Researcher: The target is sulfite reductase subunit gamma from Betaproteobacteria.

Target sequence: MDASVNLPSLDEEGYLIEPGEWNEDLAVHLARMENVKLTAAHWDVIRFMREYYEAHQVAPDARYVIKHLSQHFGADARNALFKMFAYGYVKQVCKIAGMKRPRAWSTG

Starting minibinder: QKLTLEQIKNHFYEMSEEYERTGDYDDFKEFMKDFKKLIKEDLGELNSEEFKEFMKDMERMKKKLLRKLLIRKLLQ

Computed backbone of the complex, before any changes:
């Protein structure tokens, strides 16, 4: 049986094209591509991102992620997030959690 | 442990884009307060010409975004 359907398709910026193909084993690979060493705190964020996405069909805004982290990190949650994803929280966490980043696409 | 200037710049520009998209005026003010604390405590280099240029750019962009978010809040 040919297993050709399990290869991830990433867009030109590196985001997973089909969020339904995501699983935690893929997330490990995506984190390695981002040079992020996953800790328990990283997984807490990643799993929150996926639970939110599966419930709402959109990626959470950064404030919801920060509110979630505040339950553990208190006032330091935003800075902890920036240190966990040192090259860009929004970009890195959306790539690893297998979804497109939210963007302003309406004229403002 | 310490963030590089490049990492700090990238976080600032990324969060500015996020706040421009979905931002709350008061939350952006709190972000800037926290972000300046991060720079003070966790950036390892504070005297380079690149750092000084970034700090000037950050203040300029902060003023622009605060005005934009305030206008957006008042139009609601």
């Amino acid at each position: 049986m040919d297993a050709s359907v399990n290869l991830p398709s990433l867009d030109e910026e590196g985001y997973l094209i089909e969020p339904g193909e995501w699983n935690e084993d893929l997330a490990v690979h995506l984190a390695r591509m981002e040079n992020v060493k996953l800790t328990a705190a990283h997984w807490d964020v990643i799993r929150f991102m996926r639970e939110y996405y599966e419930a709402h069909q959109v990626a959470p805004d950064a404030r919801y992620v920060i509110k979630h982290l505040s339950q553990h990190f208190g006032a330091d949650a935003r800075n902890a997030l920036f240190k966990m994803f040192a090259y860009g929280y929004v970009k890195q966490v959306c790539k690893i959690a297998g979804m497109k980043r939210p963007r302003a696409w309406s004229t403002g | 442990q310490k963030l590089t200037l490049e990492q700090i710049k990238n976080h600032f520009y990324e969060m500015s884009e996020e706040y421009e998209r979905t931002g709350d005026y008061d939350d952006f003010k709190e972000f800037m307060k926290d972000f300046k604390k991060l720079i003070k405590e966790d950036l390892g280099e504070l005297n380079s010409e690149e750092f000084k240029e970034f700090m000037k750019d950050m203040e300029r962009m902060k003023k622009k975004l605060l005005r934009k978010l305030l206008i957006r809040k008042l139009l609601q």

Modeller: All structures and binding effects here are inferred by computation, not observed in experiments.

Researcher: What does D to E at position 34, in the binder's second helix, do?

Modeller: The variant ranks about the same, so the starting design stays. Either acid forms a salt bridge with target R78, which suggests that this pairing tolerates a little extra length.

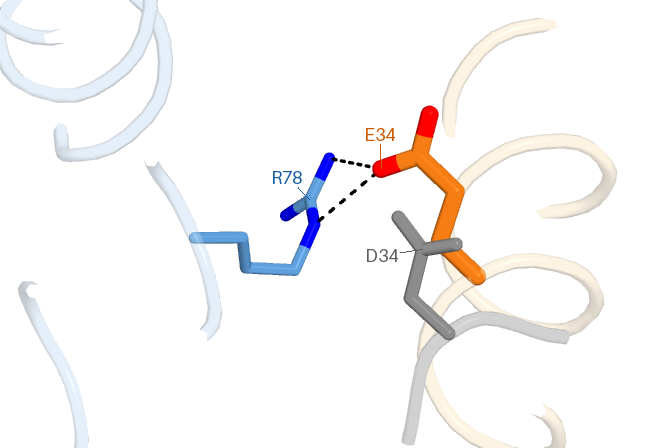
D to E at position 34 beside target R78, with the old side chain gray, the new one orange and target residues blue. Dashes in these pictures mark polar contacts in a single prediction; the description keeps to bonds found in a majority of the models.

Researcher: And F to W at position 31, on the same helix?

Modeller: The predicted effect is neutral, and F31 stays. Both rings rest against target R78 and F82, so the larger one seems to fit without adding an advantage.

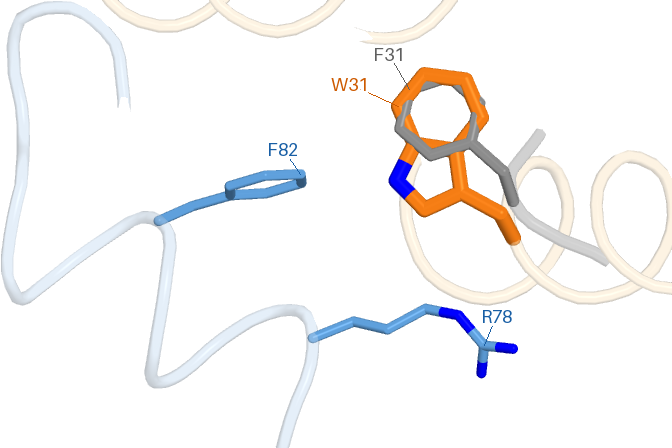
F to W at position 31, with target R78 and F82.

Researcher: What about E to D at position 17, in the first helix?

Modeller: The ranking is essentially unchanged, so E17 remains. Neither acid has a lasting contact with the target in this design, which may be why shortening it matters little.

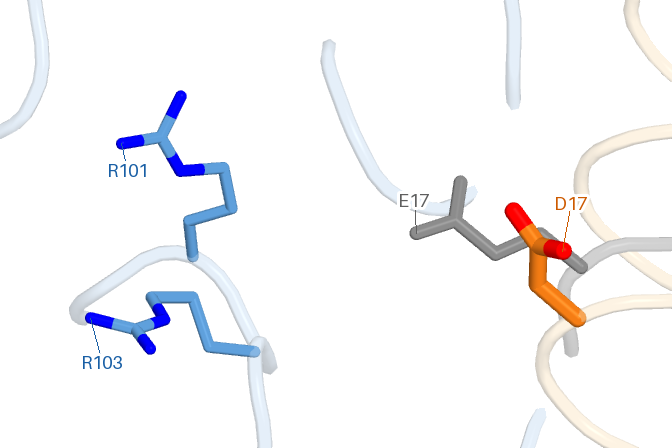
E to D at position 17, with target R101 and R103.

Researcher: How does N to Y at position 10, also in the first helix, fare?

Modeller: It ranks far better and becomes the best design so far. The asparagine only grazes target Y87, whereas the tyrosine lies against Y87, G88 and K91 and hydrogen-bonds to K91. A large ring with a polar tip probably covers surface that the short amide cannot reach. Elsewhere, binder L3 gains contact with target F82 and A86.

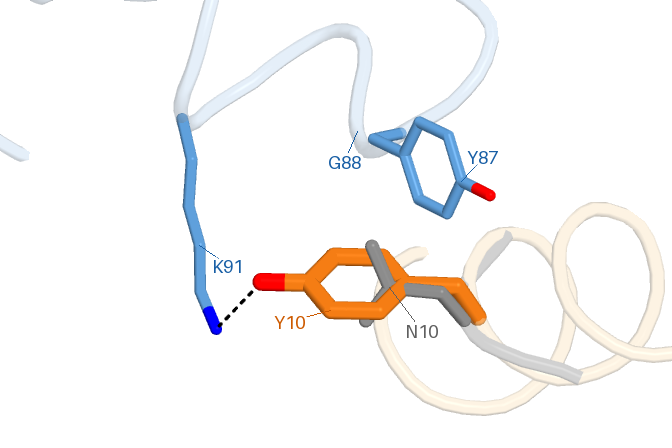
N to Y at position 10, with target Y87, G88 and K91.

Researcher: One turn along, what comes of E to R at position 14?

Modeller: The variant ranks lower and is dropped. The glutamate sits against target G88 and V90 and hydrogen-bonds to the backbone of Y89, V90 and K91, while the arginine merely brushes G108. Backbone NH groups in that loop likely favor an acceptor, and arginine's side chain is a donor.

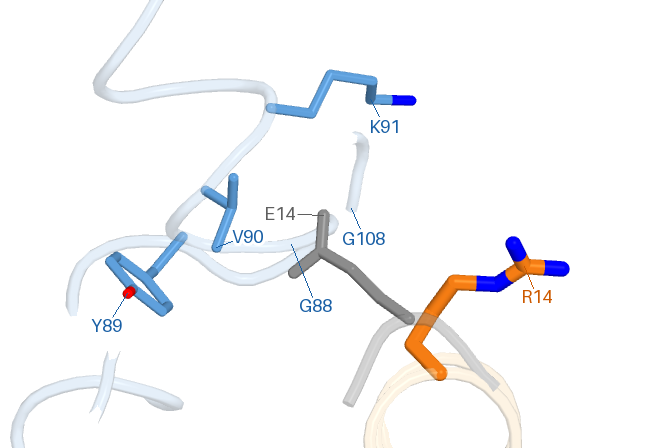
E to R at position 14, with target G88 to K91 and G108.

Researcher: And Q to V at position 7, early in the first helix?

Modeller: That is a far poorer predicted binder, so Q7 stays. The glutamine lies against target A86 and Y87. A short, branched valine may reach them poorly or suit the helix less, but the variant has no reliably modelled placement, so the cause is uncertain.

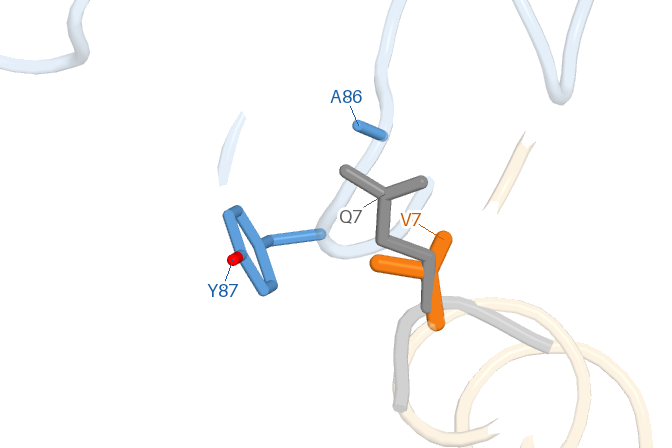
Q to V at position 7, with target A86 and Y87.

Researcher: What does E to L at position 14 give?

Modeller: It underperforms in silico by a wide margin and is discarded. Leucine only skims target G88, and its side chain cannot make the glutamate's hydrogen bonds to the loop backbone. Like the arginine result, this points to a need for an acceptor.

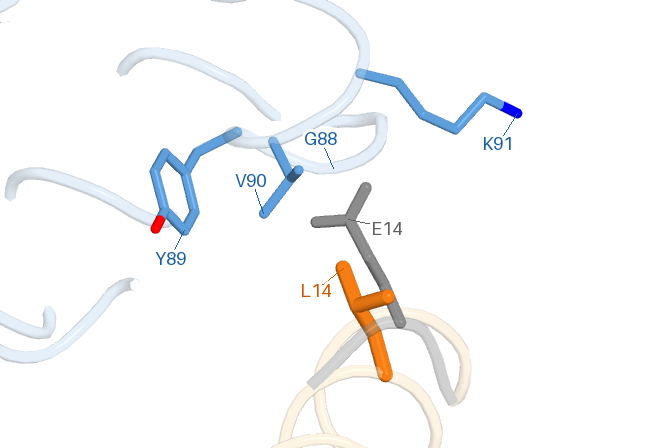
E to L at position 14, with target G88 to K91.

Researcher: In the second helix, what about D to R at position 27?

Modeller: The predicted effect is strongly negative, and D27 is retained. The aspartate touches target R63 and forms a salt bridge with R78. Arginine gives up that bridge and puts a positive charge near R63, where repulsion is likely. Binder Y19 and F31 also lose contacts with target R78.

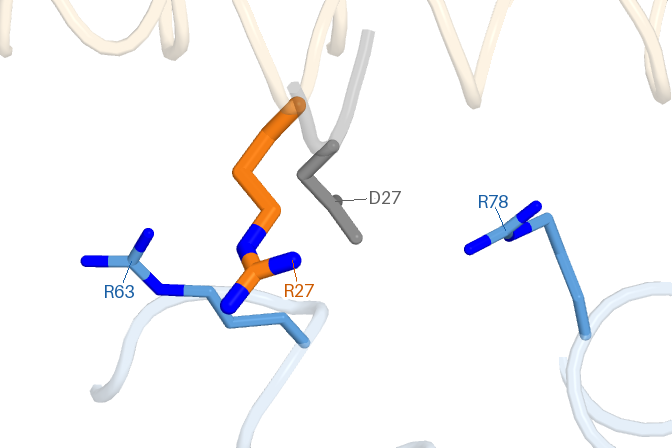
D to R at position 27, with target R63 and R78.

Researcher: Suppose Q to Y at position 1, at the chain's start, comes with M to Y at position 15, in the first helix?

Modeller: The pair ranks far worse, and neither is kept. Binder Y1 still hydrogen-bonds with target K83. Binder M15 touches target A62 and F82, but tyrosine keeps only F82, and nearby binder H11 loses its hydrogen bond to the target's F85 backbone. The rigid ring may fit less well than flexible methionine, though either change could be responsible.

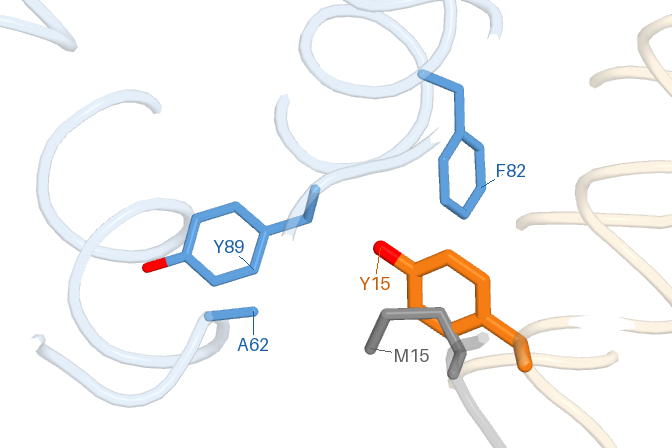
M to Y at position 15, with target A62, F82 and Y89.

Researcher: What happens with T to D at position 22, in the loop after the first helix?

Modeller: It ranks higher and is now the best design so far. The threonine rests against target D61, while the aspartate forms a salt bridge with R63. Binder E18 also gains a salt bridge and a backbone hydrogen bond with that arginine. These gains apparently outweigh the like charge near target D61 and the loss of salt bridges from binder D24 and D27.

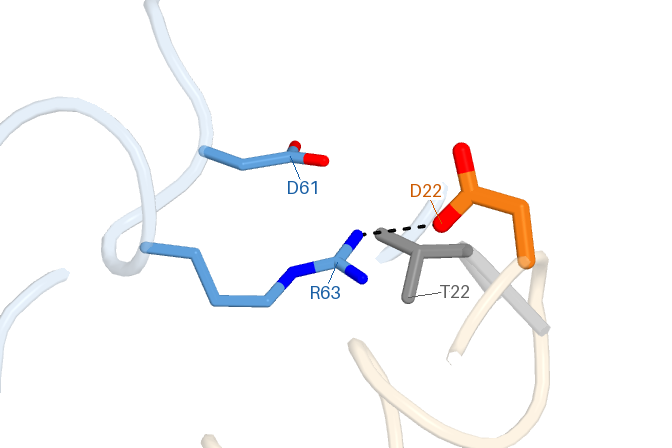
T to D at position 22, with target D61 and R63.

Researcher: And E to D at position 14 with R to E at position 21, both in the first helix?

Modeller: This variant outperforms the best design so far in silico, and both changes carry forward. Binder D14 keeps hydrogen bonds to the target backbone at Y89 and V90, though not K91. Position 21 trades a salt bridge with target D61 and contact with A104 for a bridge with R101. An acid may suit this arginine-rich region, but neither change can be credited alone.

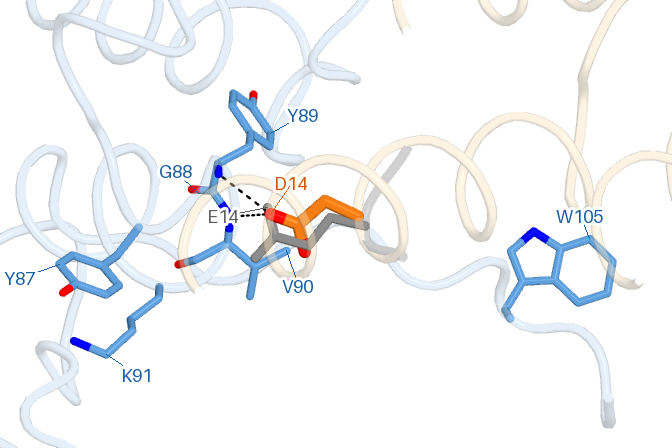
E to D at position 14, with target Y87 to K91 and W105.

Researcher: How about F to M at position 35, in the second helix?

Modeller: It ranks far lower, so F35 stays. Both side chains touch target F82, and the contacts do not explain the drop. Perhaps the ring fits F82 more closely or supports the binder's own fold.

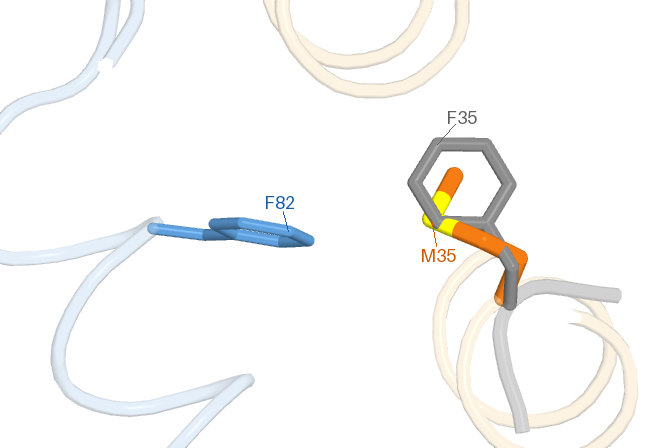
F to M at position 35, with target F82.

Researcher: What if Q to V at position 7 and F to M at position 35 are combined?

Modeller: The predicted effect is strongly negative, as for each alone, and the pair is dropped. Binder V7 only grazes target F82 and A86, where glutamine rests on A86 and Y87, and binder M35 loses steady contact with target F82. The binder shifts, and its L3, E6 and Y10 lose contacts too.

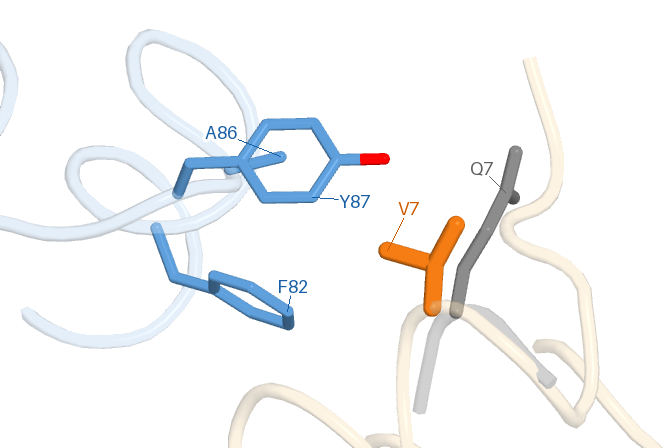
Q to V at position 7, with target F82, A86 and Y87 and the old binder superimposed on the new placement.

Researcher: In the first helix, what about E to Q at position 17 with Y to M at position 19?

Modeller: This is a much poorer predicted binder and is not kept. In the best design so far, binder E17 now forms a salt bridge with target R103, and binder Y19 leans on target R63. Neither replacement holds a steady contact. Losing the charge, the ring or both could account for the result.

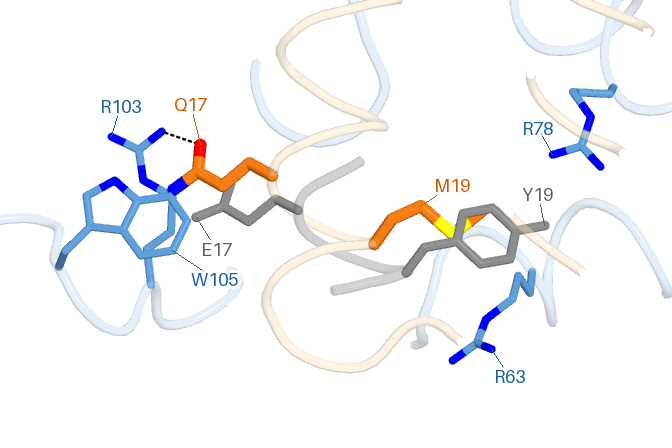
E to Q at position 17 and Y to M at position 19, with target R63, R78, R103 and W105.

Researcher: And H to R at position 11 with M to S at position 15, midway along that helix?

Modeller: The variant ranks far worse, so H11 and M15 remain. The histidine hydrogen-bonds to the target backbone at F82, F85 and A86, and the arginine does so at F85 and G108. Serine loses the methionine's contacts with target A62 and F82, and the binder shifts. Reduced hydrophobic cover is a plausible cause, but the two effects cannot be separated.

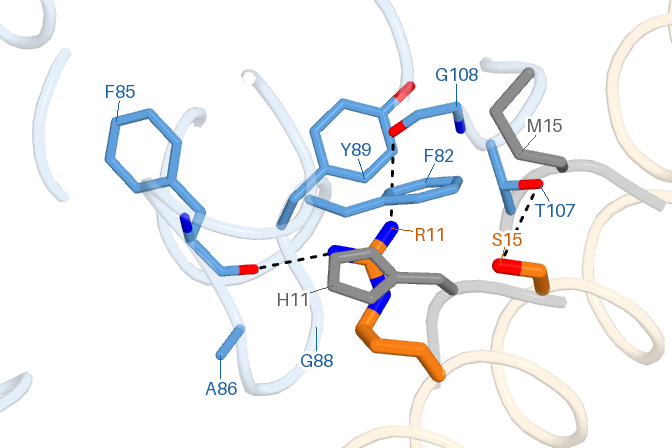
H to R at position 11 and M to S at position 15, with target residues including F82, F85, A86 and G108.

Researcher: What follows from D to E at position 14 with E to K at position 21?

Modeller: Together they underperform heavily in silico and are discarded. Binder E14 regains its earlier loop contacts, but K21 loses the salt bridge with target R101 and hardly meets target D61. That makes the charge reversal the likelier cause, although no variant isolates it.

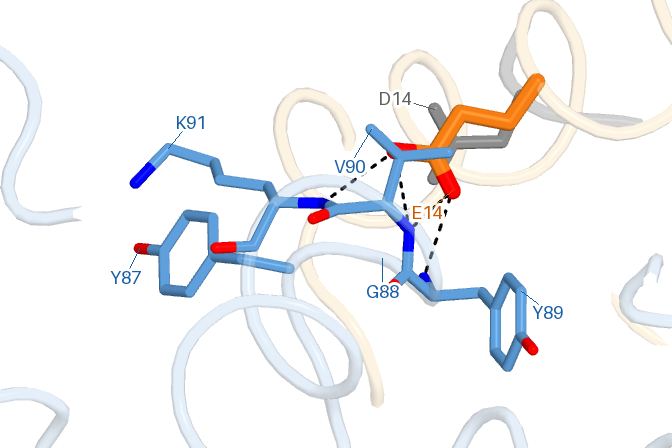
D to E at position 14, with target Y87 to K91.

Researcher: How does E to Q at position 18, in the first helix, fare?

Modeller: It ranks much lower, and E18 stays. Despite lying near target D61, the glutamate forms a salt bridge with R63, hydrogen-bonds to the backbone of A62 and R63, and touches R101. Glutamine makes only glancing contacts, and binder E21 loses its bridge to target R101. Since the two side chains are similar in size, the charge probably holds this network together.

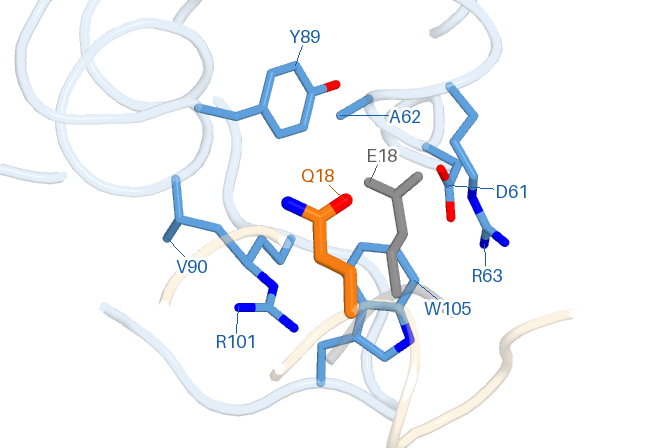
E to Q at position 18, with target residues including D61, A62, R63 and R101.

Researcher: And F to Y at position 31, in the second helix?

Modeller: The predicted effect is strongly negative, so F31 is kept. Either ring contacts target R78 and F82, leaving no clear local explanation, though binder H11 loses contact with target G88 and binder E18 sits less snugly on target R63. Tryptophan is tolerated in the starting design, so the hydroxyl or the altered surroundings may matter more than bulk.

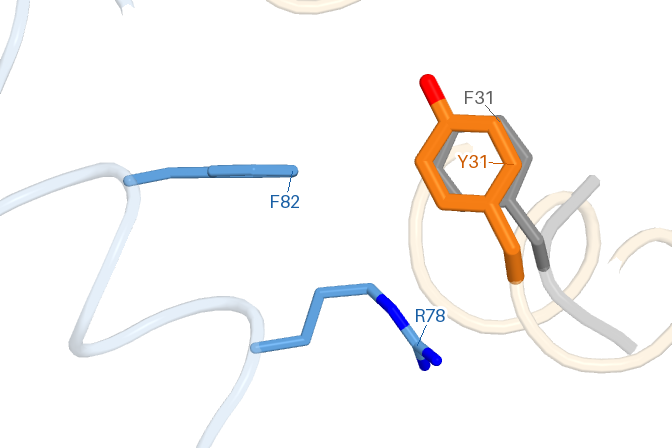
F to Y at position 31, with target R78 and F82.

Researcher: Which design is best overall?

Modeller: The one combining N to Y at position 10, E to D at position 14, R to E at position 21 and T to D at position 22. It ranks far better than the start, and its interface is predicted with confidence.

Final sequence: QKLTLEQIKYHFYDMSEEYEEDGDYDDFKEFMKDFKKLIKEDLGELNSEEFKEFMKDMERMKKKLLRKLLIRKLLQ

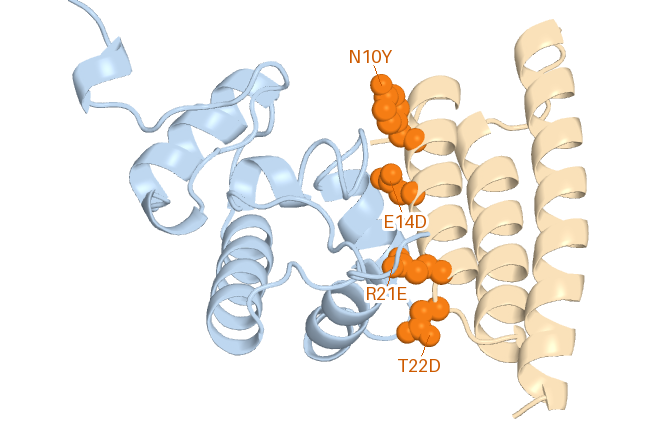
The final complex, with the target pale blue, the binder pale orange and side chains that differ from the start as orange spheres.

Researcher: What does this target want from a binder?

Modeller: The predictions favor hydrophobic cover around target F82, supplied by binder M15, F31, F35 and L38. Along the target loop from F85 to K91, they favor binder Q7, a tyrosine at position 10, and side chains that hydrogen-bond to the backbone: H11 and an acid at position 14. They also favor acids facing the target's arginines, with binder E18 and D22 at R63, E21 at R101, E17 at R103 and either acid at position 34 at R78. The evidence for H11, M15, E21 and the charge at position 17 comes only from paired changes.

The predictions argue against arginine or leucine at binder position 14, neutralizing E18, and positive charge at position 27 and probably 21. They also disfavor valine at 7, tyrosine at 31 and methionine at 35, even though the latter two can keep the same target neighbors.